# Fitting an antibody to a CdiI immunity protein

A tryptophan sits on a helix of the target, a CdiI immunity protein domain-containing protein from Micromonosporaceae. An arginine lies one turn away, and acidic loops complete much of the site. Our binder is an antibody Fv.

Target sequence: MDLSRLPESMRRNIEERFARPPMETVSRFLGAHFNDAESFEEARSDLERLAQTNIRVHQEALRALEIVIADPPAEPNAIARLVAWDANWGLDDESDAAALGFLREVARMLSAVIEQAPPGAQRWRWE

Starting binder: VH: QITLKESGPTLVKPTQTLTLTCTFSGFSLSTKGMRVSWIRQPPGKALEWLASIGNAGNIVYNPSLKSRLTVTKDTSKNQVVLTMTNMDPVDTATYYCARNDGPNLDYWGQGTLVTVSS VL: DIQMTQSPSSLSTSVGDRVTITCRASQDINKYLAWYQQKPGKAPKLLIYDASSLQSGVASRFSGSGSGTDFTFTISSLQPEDVATYFCQQNLLHPMTFGQGTKLEIK

Backbone model:
Amino acid sequence: MDLSRLPESMRRNIEERFARPPMETVSRFLGAHFNDAESFEEARSDLERLAQTNIRVHQEALRALEIVIADPPAEPNAIARLVAWDANWGLDDESDAAALGFLREVARMLSAVIEQAPPGAQRWRWE
Amino acid sequence: QITLKESGPTLVKPTQTLTLTCTFSGFSLSTKGMRVSWIRQPPGKALEWLASIGNAGNIVYNPSLKSRLTVTKDTSKNQVVLTMTNMDPVDTATYYCARNDGPNLDYWGQGTLVTVSS
Amino acid sequence: DIQMTQSPSSLSTSVGDRVTITCRASQDINKYLAWYQQKPGKAPKLLIYDASSLQSGVASRFSGSGSGTDFTFTISSLQPEDVATYFCQQNLLHPMTFGQGTKLEIK
Repeated sequence: MDLSRLPESMRRNIEERFARPPMETVSRFLGAHFNDAESFEEARSDLERLAQTNIRVHQEALRALEIVIADPPAEPNAIARLVAWDANWGLDDESDAAALGFLREVARMLSAVIEQAPPGAQRWRWE
Repeated sequence: QITLKESGPTLVKPTQTLTLTCTFSGFSLSTKGMRVSWIRQPPGKALEWLASIGNAGNIVYNPSLKSRLTVTKDTSKNQVVLTMTNMDPVDTATYYCARNDGPNLDYWGQGTLVTVSS
Repeated sequence: DIQMTQSPSSLSTSVGDRVTITCRASQDINKYLAWYQQKPGKAPKLLIYDASSLQSGVASRFSGSGSGTDFTFTISSLQPEDVATYFCQQNLLHPMTFGQGTKLEIK
């Protein structure tokens, strides 16, 4: 996408989103899609429905999740707290290791949802 | 203006089920990080967190009491309901509802004293 | 569960004095500690979160410090309206747990 051809307000919004720290992107995504869900399958179903027309949110979240999973914050319990408070998700084990497992499950789900999305769904085309 | 208020019976007999309602205003559970928590305080003892409920009905319970607790909500009325089964005199306490802003309990109701006595 | 231990359990001091209350966690809770004030007959009020961050609208004479397991709450100059019970609380993980409280009185 050629950002220089967009209105300045739209260009600025896009640049702000991509400059956002990966942890903040994951936090916003979990708050929007998991905080309100009664189950993992409900969250997945809602994201599948959105993916019929647009997968940009899914792509942004997956990219941020992959970064966080590969290089998690050094602060102890950062991921555990993200899951407990931003995803509003009770895990039997509230360790960072178990919380990272939950994030990997979310990443796997998003990858599958993106792969199954219709060709006409709006998407980012980045390399 | 953010407010929360607890309502329900003030006297319950042992073995009965307690039902308390938290009516809140000035905020929405649909805002990220917003939850309502139930907390109790037995006379002369520490506060004890019971449960928290968010917008989608995701409920986190204190594991020590989970088998006795049910929390539900009615978003159209801005209400959260606590049900606690098999009440015992040791459950005598002031019961509060409070708003979570993330992990922090930033606004509390005035509390209601529930006495469990035969 | 993470146990929170406050000291002292009660304190009586004079207007204008500096007040210090301590809270100890049974394990490392990083900075994830809050302080609450409960005046007689009233609802608890959040004063400090993340160990040292002052809640909006709270007087600057209140402060908190510490990390890990040992935390301190301070009133720099006690005012008559500060008569209350003060509680610490950890919110690192569920279940969130509270200290037993410190009752503060004026001599």

Every structure and effect here is computed rather than measured, resting on a model's prediction and rating of the interface.

Numbering is sequential along each chain, not by an antibody scheme. Binder residues are marked heavy or light; all others belong to the target. Each candidate is built from the best design so far, the reference, and compared with it.

## Around Arg81, Trp85 and Asp36

Q: What happens with valine in place of heavy Gly33 and glutamine in place of light Tyr32?

A: The candidate ranks far lower, and the model cannot place it reliably. The tyrosine hydrogen-bonds to Glu75 and rests against Arg81, while the glycine grazes Asn35. Losing the ring or crowding the glycine's position could be responsible.

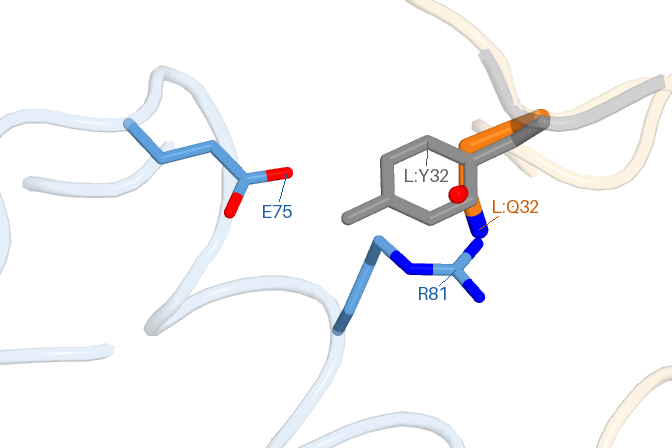
Glutamine in place of light Tyr32, overlaid on the reference pose near Glu75 and Arg81, with the old side chain gray, the new orange and target residues blue. The close-ups each come from a single predicted structure, whose polar contacts are dashed; a bond that most other predictions lack is treated as absent in the text.

Q: How does leucine in place of light His94 fare?

A: It is expected to hurt badly. The histidine lies against Trp85 and Glu94, and its backbone hydrogen-bonds to the latter. With leucine, no dependable pose emerges, perhaps because the acidic Glu94 loses a polar neighbor.

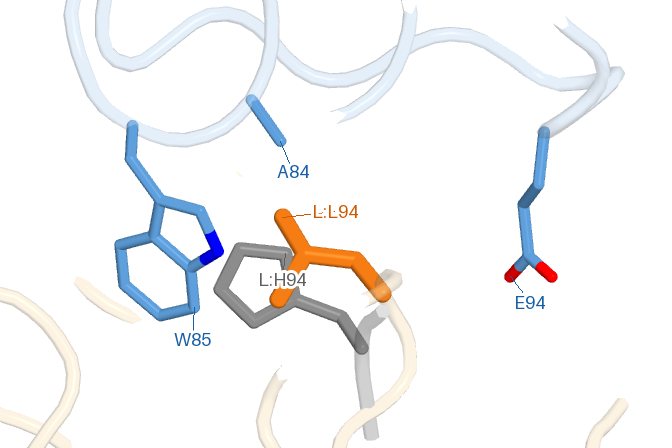
Leucine in place of light His94, beside Ala84, Trp85 and Glu94.

Q: What about histidine in place of heavy Asn55?

A: This ranks lower. The asparagine touches and hydrogen-bonds to Asp36. A bulkier ring may fit poorly there, although the candidate's pose is too uncertain to tell.

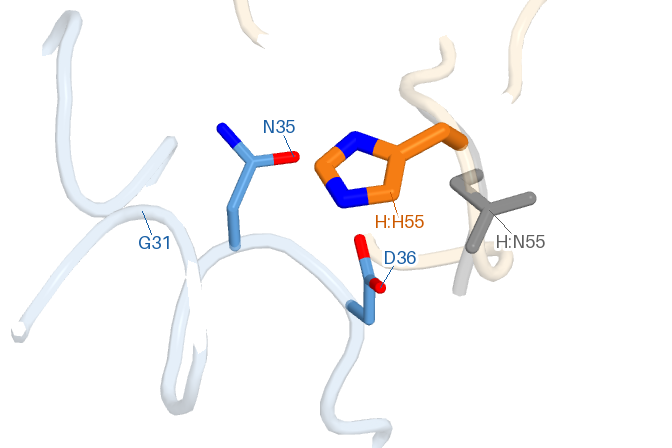
Histidine in place of heavy Asn55, with Gly31, Asn35 and Asp36.

Q: What comes of glutamate in place of heavy Asp101 and aspartate in place of heavy Pro103?

A: The modelled interface deteriorates sharply, leaving no trustworthy pose. Heavy Asp101 has no stable target contact, but the proline leans on Trp85. Trading that nonpolar ring for a charge is a plausible cause, though neither replacement is tested alone.

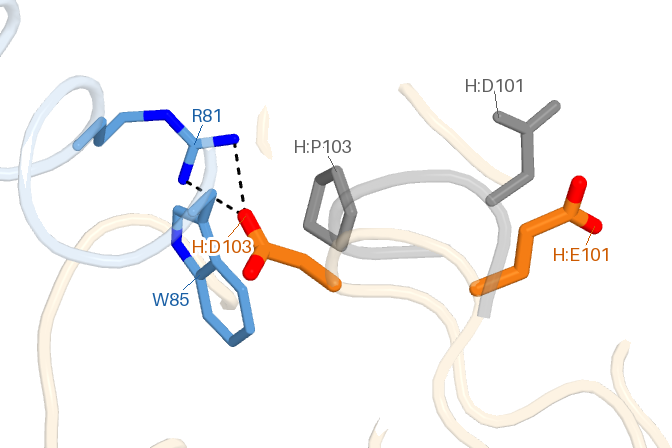
Aspartate in place of heavy Pro103 and glutamate in place of heavy Asp101, with Arg81 and Trp85.

Q: And serine in place of heavy Asn58, with arginine in place of light Leu92?

A: The pair ranks far lower and cannot be positioned with confidence. The asparagine has no regular partner, whereas the leucine meets Asn77 and bonds through its backbone to Arg81. A second positive charge beside Arg81 may be unwelcome.

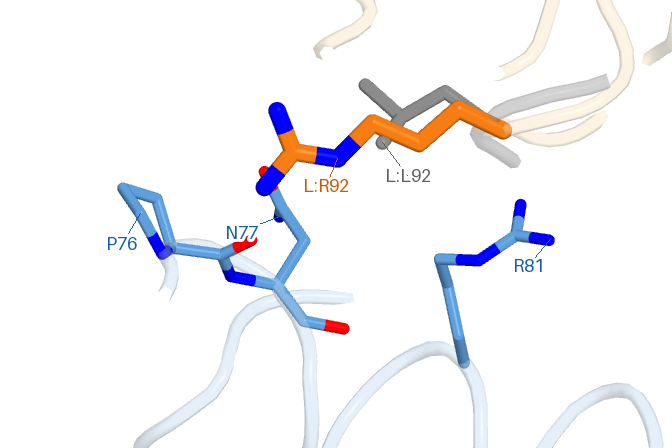
Arginine in place of light Leu92, overlaid on the reference pose near Pro76, Asn77 and Arg81.

Q: What if histidine in place of heavy Asn55 comes with valine in place of heavy Asn100?

A: This is expected to hurt greatly, and the pose is unresolved. Since the histidine alone costs less, valine probably adds harm. Heavy Asn100 only brushes Trp85, so contacts explain little.

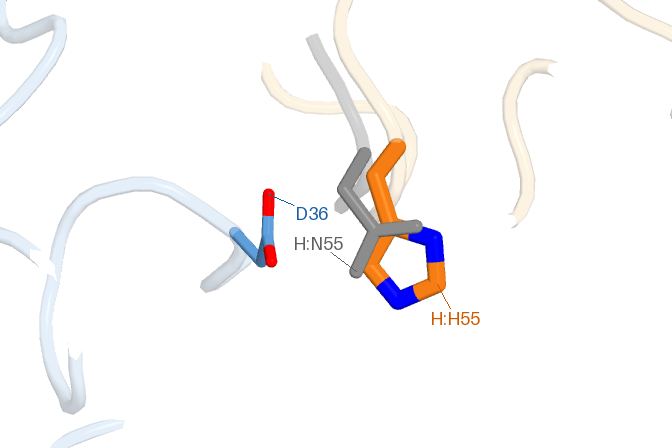
Histidine in place of heavy Asn55, next to Asp36.

Q: How about glycine in place of heavy Asn55 and serine in place of heavy Gly57?

A: The candidate ranks higher and becomes the reference. Heavy position 55 gives up its Asp36 hydrogen bond, but the serine nestles against Glu38 and hydrogen-bonds to it, where glycine hardly reached. Heavy Ala56 gains a backbone-to-backbone bond with Asn35, and heavy Asn58 meets Trp89. Relocating the flexible glycine may let the loop settle differently.

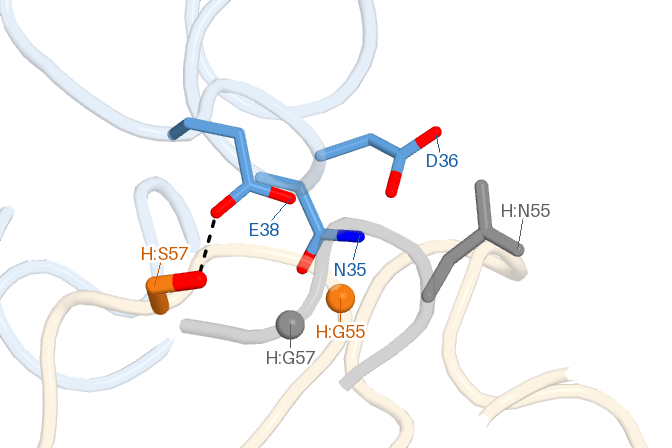
Glycine in place of heavy Asn55 and serine in place of heavy Gly57, with Asn35, Asp36 and Glu38.

## The CDR3 loops at the helix

Q: What does glutamine in place of light Met96 do?

A: The ranking is essentially unchanged, so the reference stays. Both side chains lie against Trp85, and an added backbone bond from light Leu92 to Trp85 brings no evident benefit.

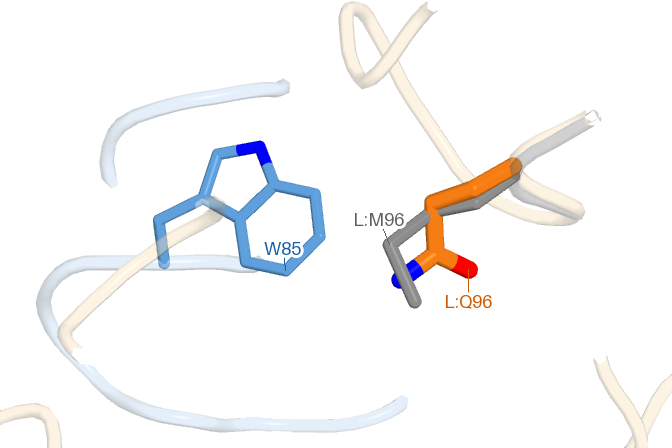
Glutamine in place of light Met96, beside Trp85.

Q: How does leucine in place of light His94 fare on this reference?

A: It ranks far lower, without a reliable pose. Here the histidine has a second hydrogen bond to Glu94 besides its backbone one, and leucine's side chain cannot supply such a bond.

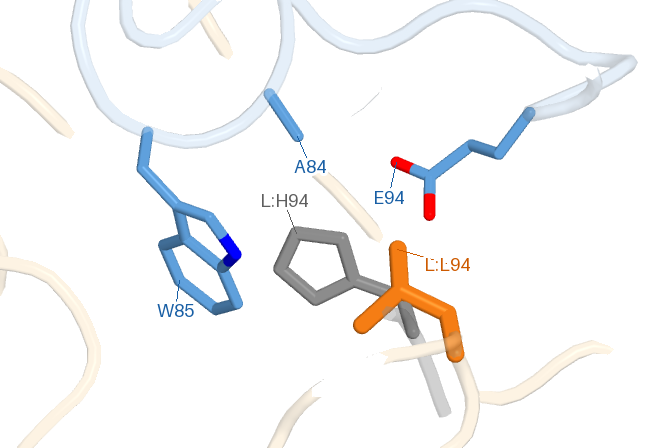
Leucine in place of light His94, overlaid on the reference pose near Ala84, Trp85 and Glu94.

Q: What about tryptophan in place of heavy Gly102?

A: The modelled interface deteriorates severely, and placement becomes uncertain. The glycine just skims Trp85; a large ring may lack room or distort the loop.

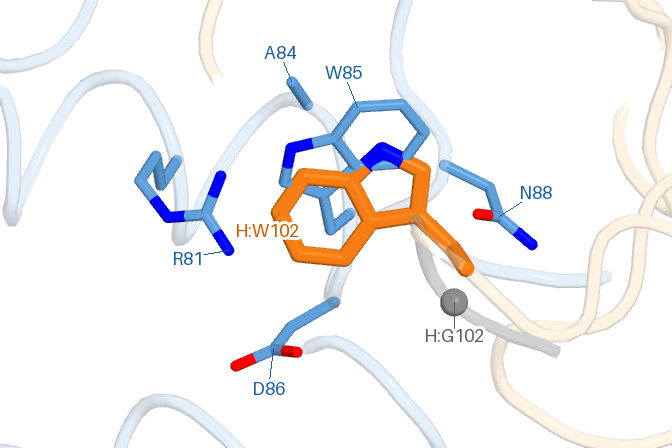
Tryptophan in place of heavy Gly102, overlaid on the reference pose near Arg81, Trp85 and Asn88.

Q: What follows from serine in place of heavy Asn58 plus leucine in place of light His94?

A: The candidate ranks far lower, with no settled pose. The original residues touch Trp89 and the Trp85–Glu94 pair, respectively. Leucine alone already causes a large drop, so this says little about serine.

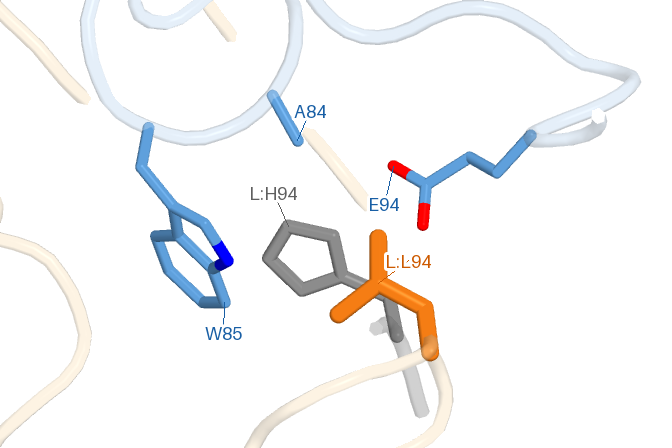
Leucine in place of light His94, superimposed on the reference pose with Ala84, Trp85 and Glu94.

Q: And glutamate in place of heavy Gly102, with leucine in place of light His94?

A: These are expected to hurt heavily, and no convincing pose appears. The histidine that bonds to Glu94 is gone, and a charge replaces a glycine near Trp85. The glutamate's own effect cannot be separated out.

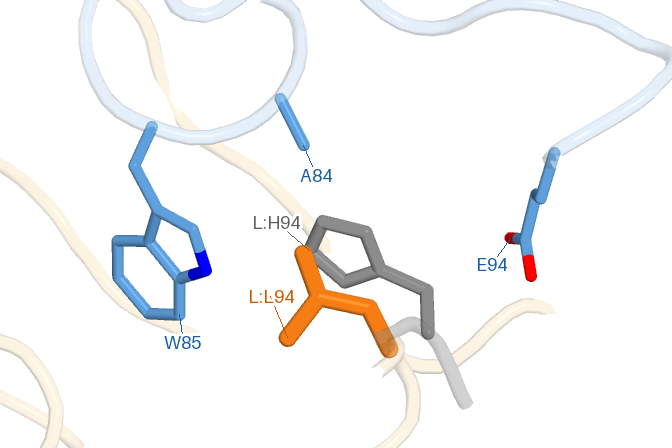
Leucine in place of light His94, shown with Ala84, Trp85 and Glu94.

## The Asn35 loop and the stretch from Asn88 to Glu94

Q: What happens with histidine in place of both heavy Thr31 and heavy Gly55?

A: The result ranks lower. Heavy His31 loses threonine's faint touch on Asn35, while heavy His55 presses against Asp36. Light Leu92 gains contact with Arg81, but two hydrogen bonds disappear: heavy Arg35 to Ala84, and heavy Ala56 to Asn35. Those losses may outweigh the added packing.

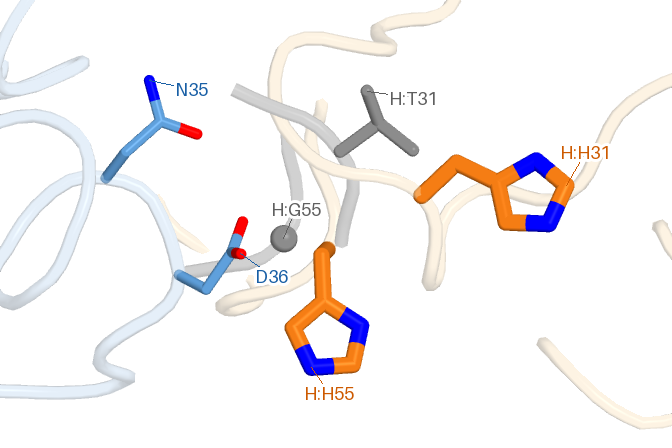
Histidines in place of heavy Gly55 and heavy Thr31, with Asn35 and Asp36.

Q: How about tyrosine in place of heavy Ser30 and glutamine in place of light Leu92?

A: The modelled interface deteriorates greatly. Tyrosine makes fuller contact with Asp36 than serine does, and glutamine still meets Asn77. However, the backbone bond to Arg81 goes, and light Met96 leaves Trp85, suggesting a poorer fit along the helix.

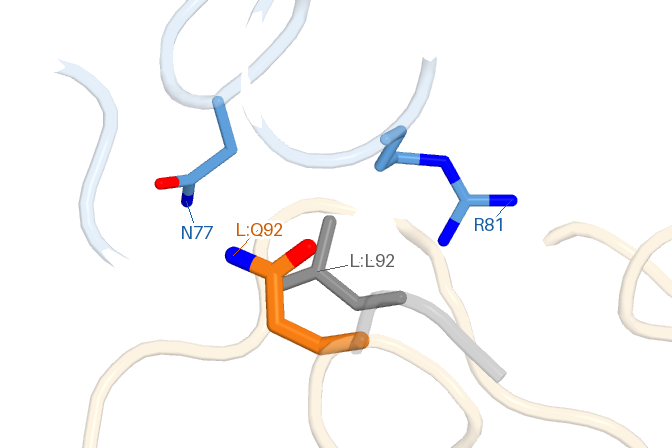
Glutamine in place of light Leu92, beside Asn77 and Arg81.

Q: What comes of leucine in place of light His94 with arginine in place of light Pro95?

A: This ranks higher, and both replacements enter the reference. Where proline has no stable contact, arginine forms a salt bridge with Glu94 and hydrogen-bonds to the Leu91 backbone. Leucine covers Ala84 and Trp85 and keeps the backbone bond to Glu94.

Elsewhere, heavy Ala56 moves its backbone bond from Asn35 to Ala37 and touches Trp89, heavy Lys32 reaches Asn35, and heavy Arg35 releases Ala84 and Trp85. Since leucine alone hurts, arginine appears to rescue it, perhaps by taking over as Glu94's polar partner.

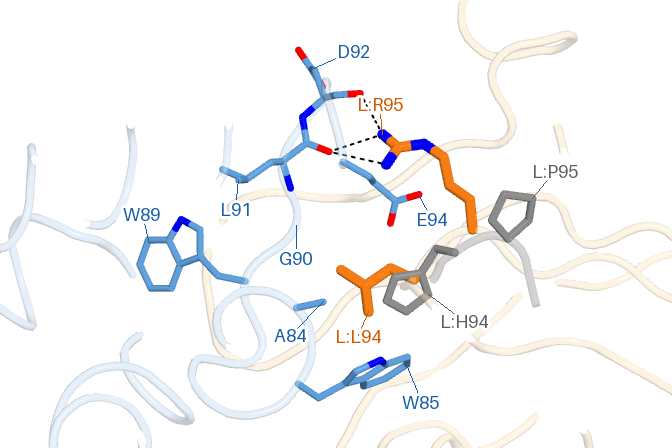
Leucine in place of light His94 and arginine in place of light Pro95, with Ala84, Trp85, Leu91 and Glu94.

Q: What does serine in place of heavy Asn58 do by itself?

A: The modelled interface improves, making this the reference. Asparagine rests on Trp89 and Gly90 and bonds to the Gly90 backbone. Serine sheds that packing but bonds to the backbones of both Asn88 and Gly90, probably because its shorter side chain fits closer to the strand.

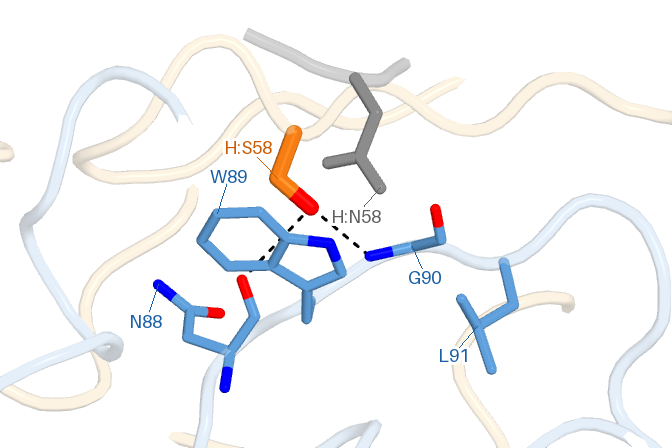
Serine in place of heavy Asn58, with Asn88, Trp89, Gly90 and Leu91.

Q: And threonine in place of heavy Lys32, with aspartate in place of light Asn91?

A: The candidate ranks lower. Lysine spans Gly31 and Asn35, while the shorter threonine scarcely reaches Asn35. Aspartate, despite a charge complementary to Arg81, loses the backbone bond to it. Heavy Ser57 also loses its backbone bond with Glu38. Either replacement could be responsible.

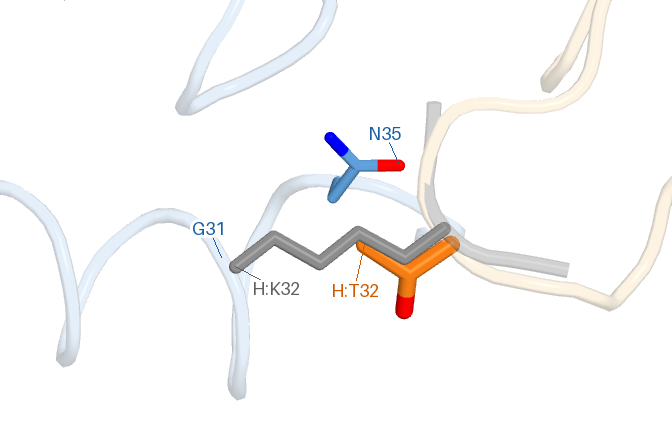
Threonine in place of heavy Lys32, near Gly31 and Asn35.

## The whole interface

The best design carries heavy Gly55, Ser57 and Ser58 with light Leu94 and Arg95. It ranks far higher than the start, and its interface is confidently predicted.

Final binder: VH: QITLKESGPTLVKPTQTLTLTCTFSGFSLSTKGMRVSWIRQPPGKALEWLASIGGASSIVYNPSLKSRLTVTKDTSKNQVVLTMTNMDPVDTATYYCARNDGPNLDYWGQGTLVTVSS VL: DIQMTQSPSSLSTSVGDRVTITCRASQDINKYLAWYQQKPGKAPKLLIYDASSLQSGVASRFSGSGSGTDFTFTISSLQPEDVATYFCQQNLLLRMTFGQGTKLEIK

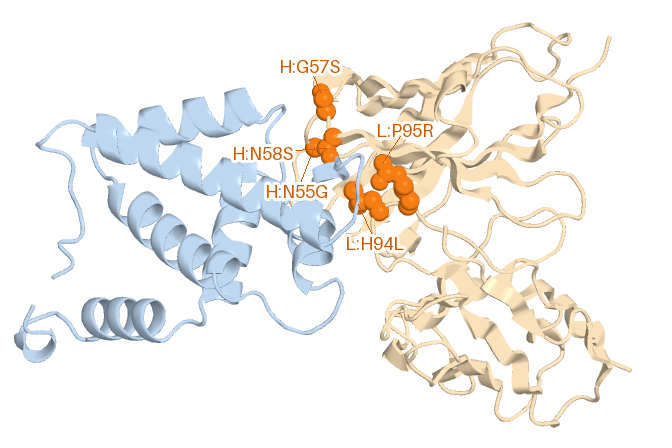
The final complex, with the target pale blue, the binder pale orange and side chains that differ from the start as orange spheres.

Along the helix, the predictions favor nonpolar cover: heavy Pro103 and light Leu94 on Trp85, and light Tyr32, Leu92 and Leu93 around Arg81. Backbone bonds from light Asn91 and Leu92 support this patch.

At the acidic loops, they favor positive or polar partners. Light Arg95 pairs with Glu94, heavy Lys66 with Asp92, heavy Lys73 with Glu38, and light Asn30 with Glu75. Small residues at heavy positions 55 to 58 suit hydrogen bonding to the target's backbone, while the longer heavy Lys32 and Arg35 reach Asn35 and Asn88, respectively.

The predictions disfavor histidine at heavy 55, tryptophan at heavy 102, and light Leu94 without its neighboring arginine. Replacing heavy Lys32 or Pro103, or light Tyr32, Asn91 or Leu92, also looks risky, though that evidence comes only from paired replacements.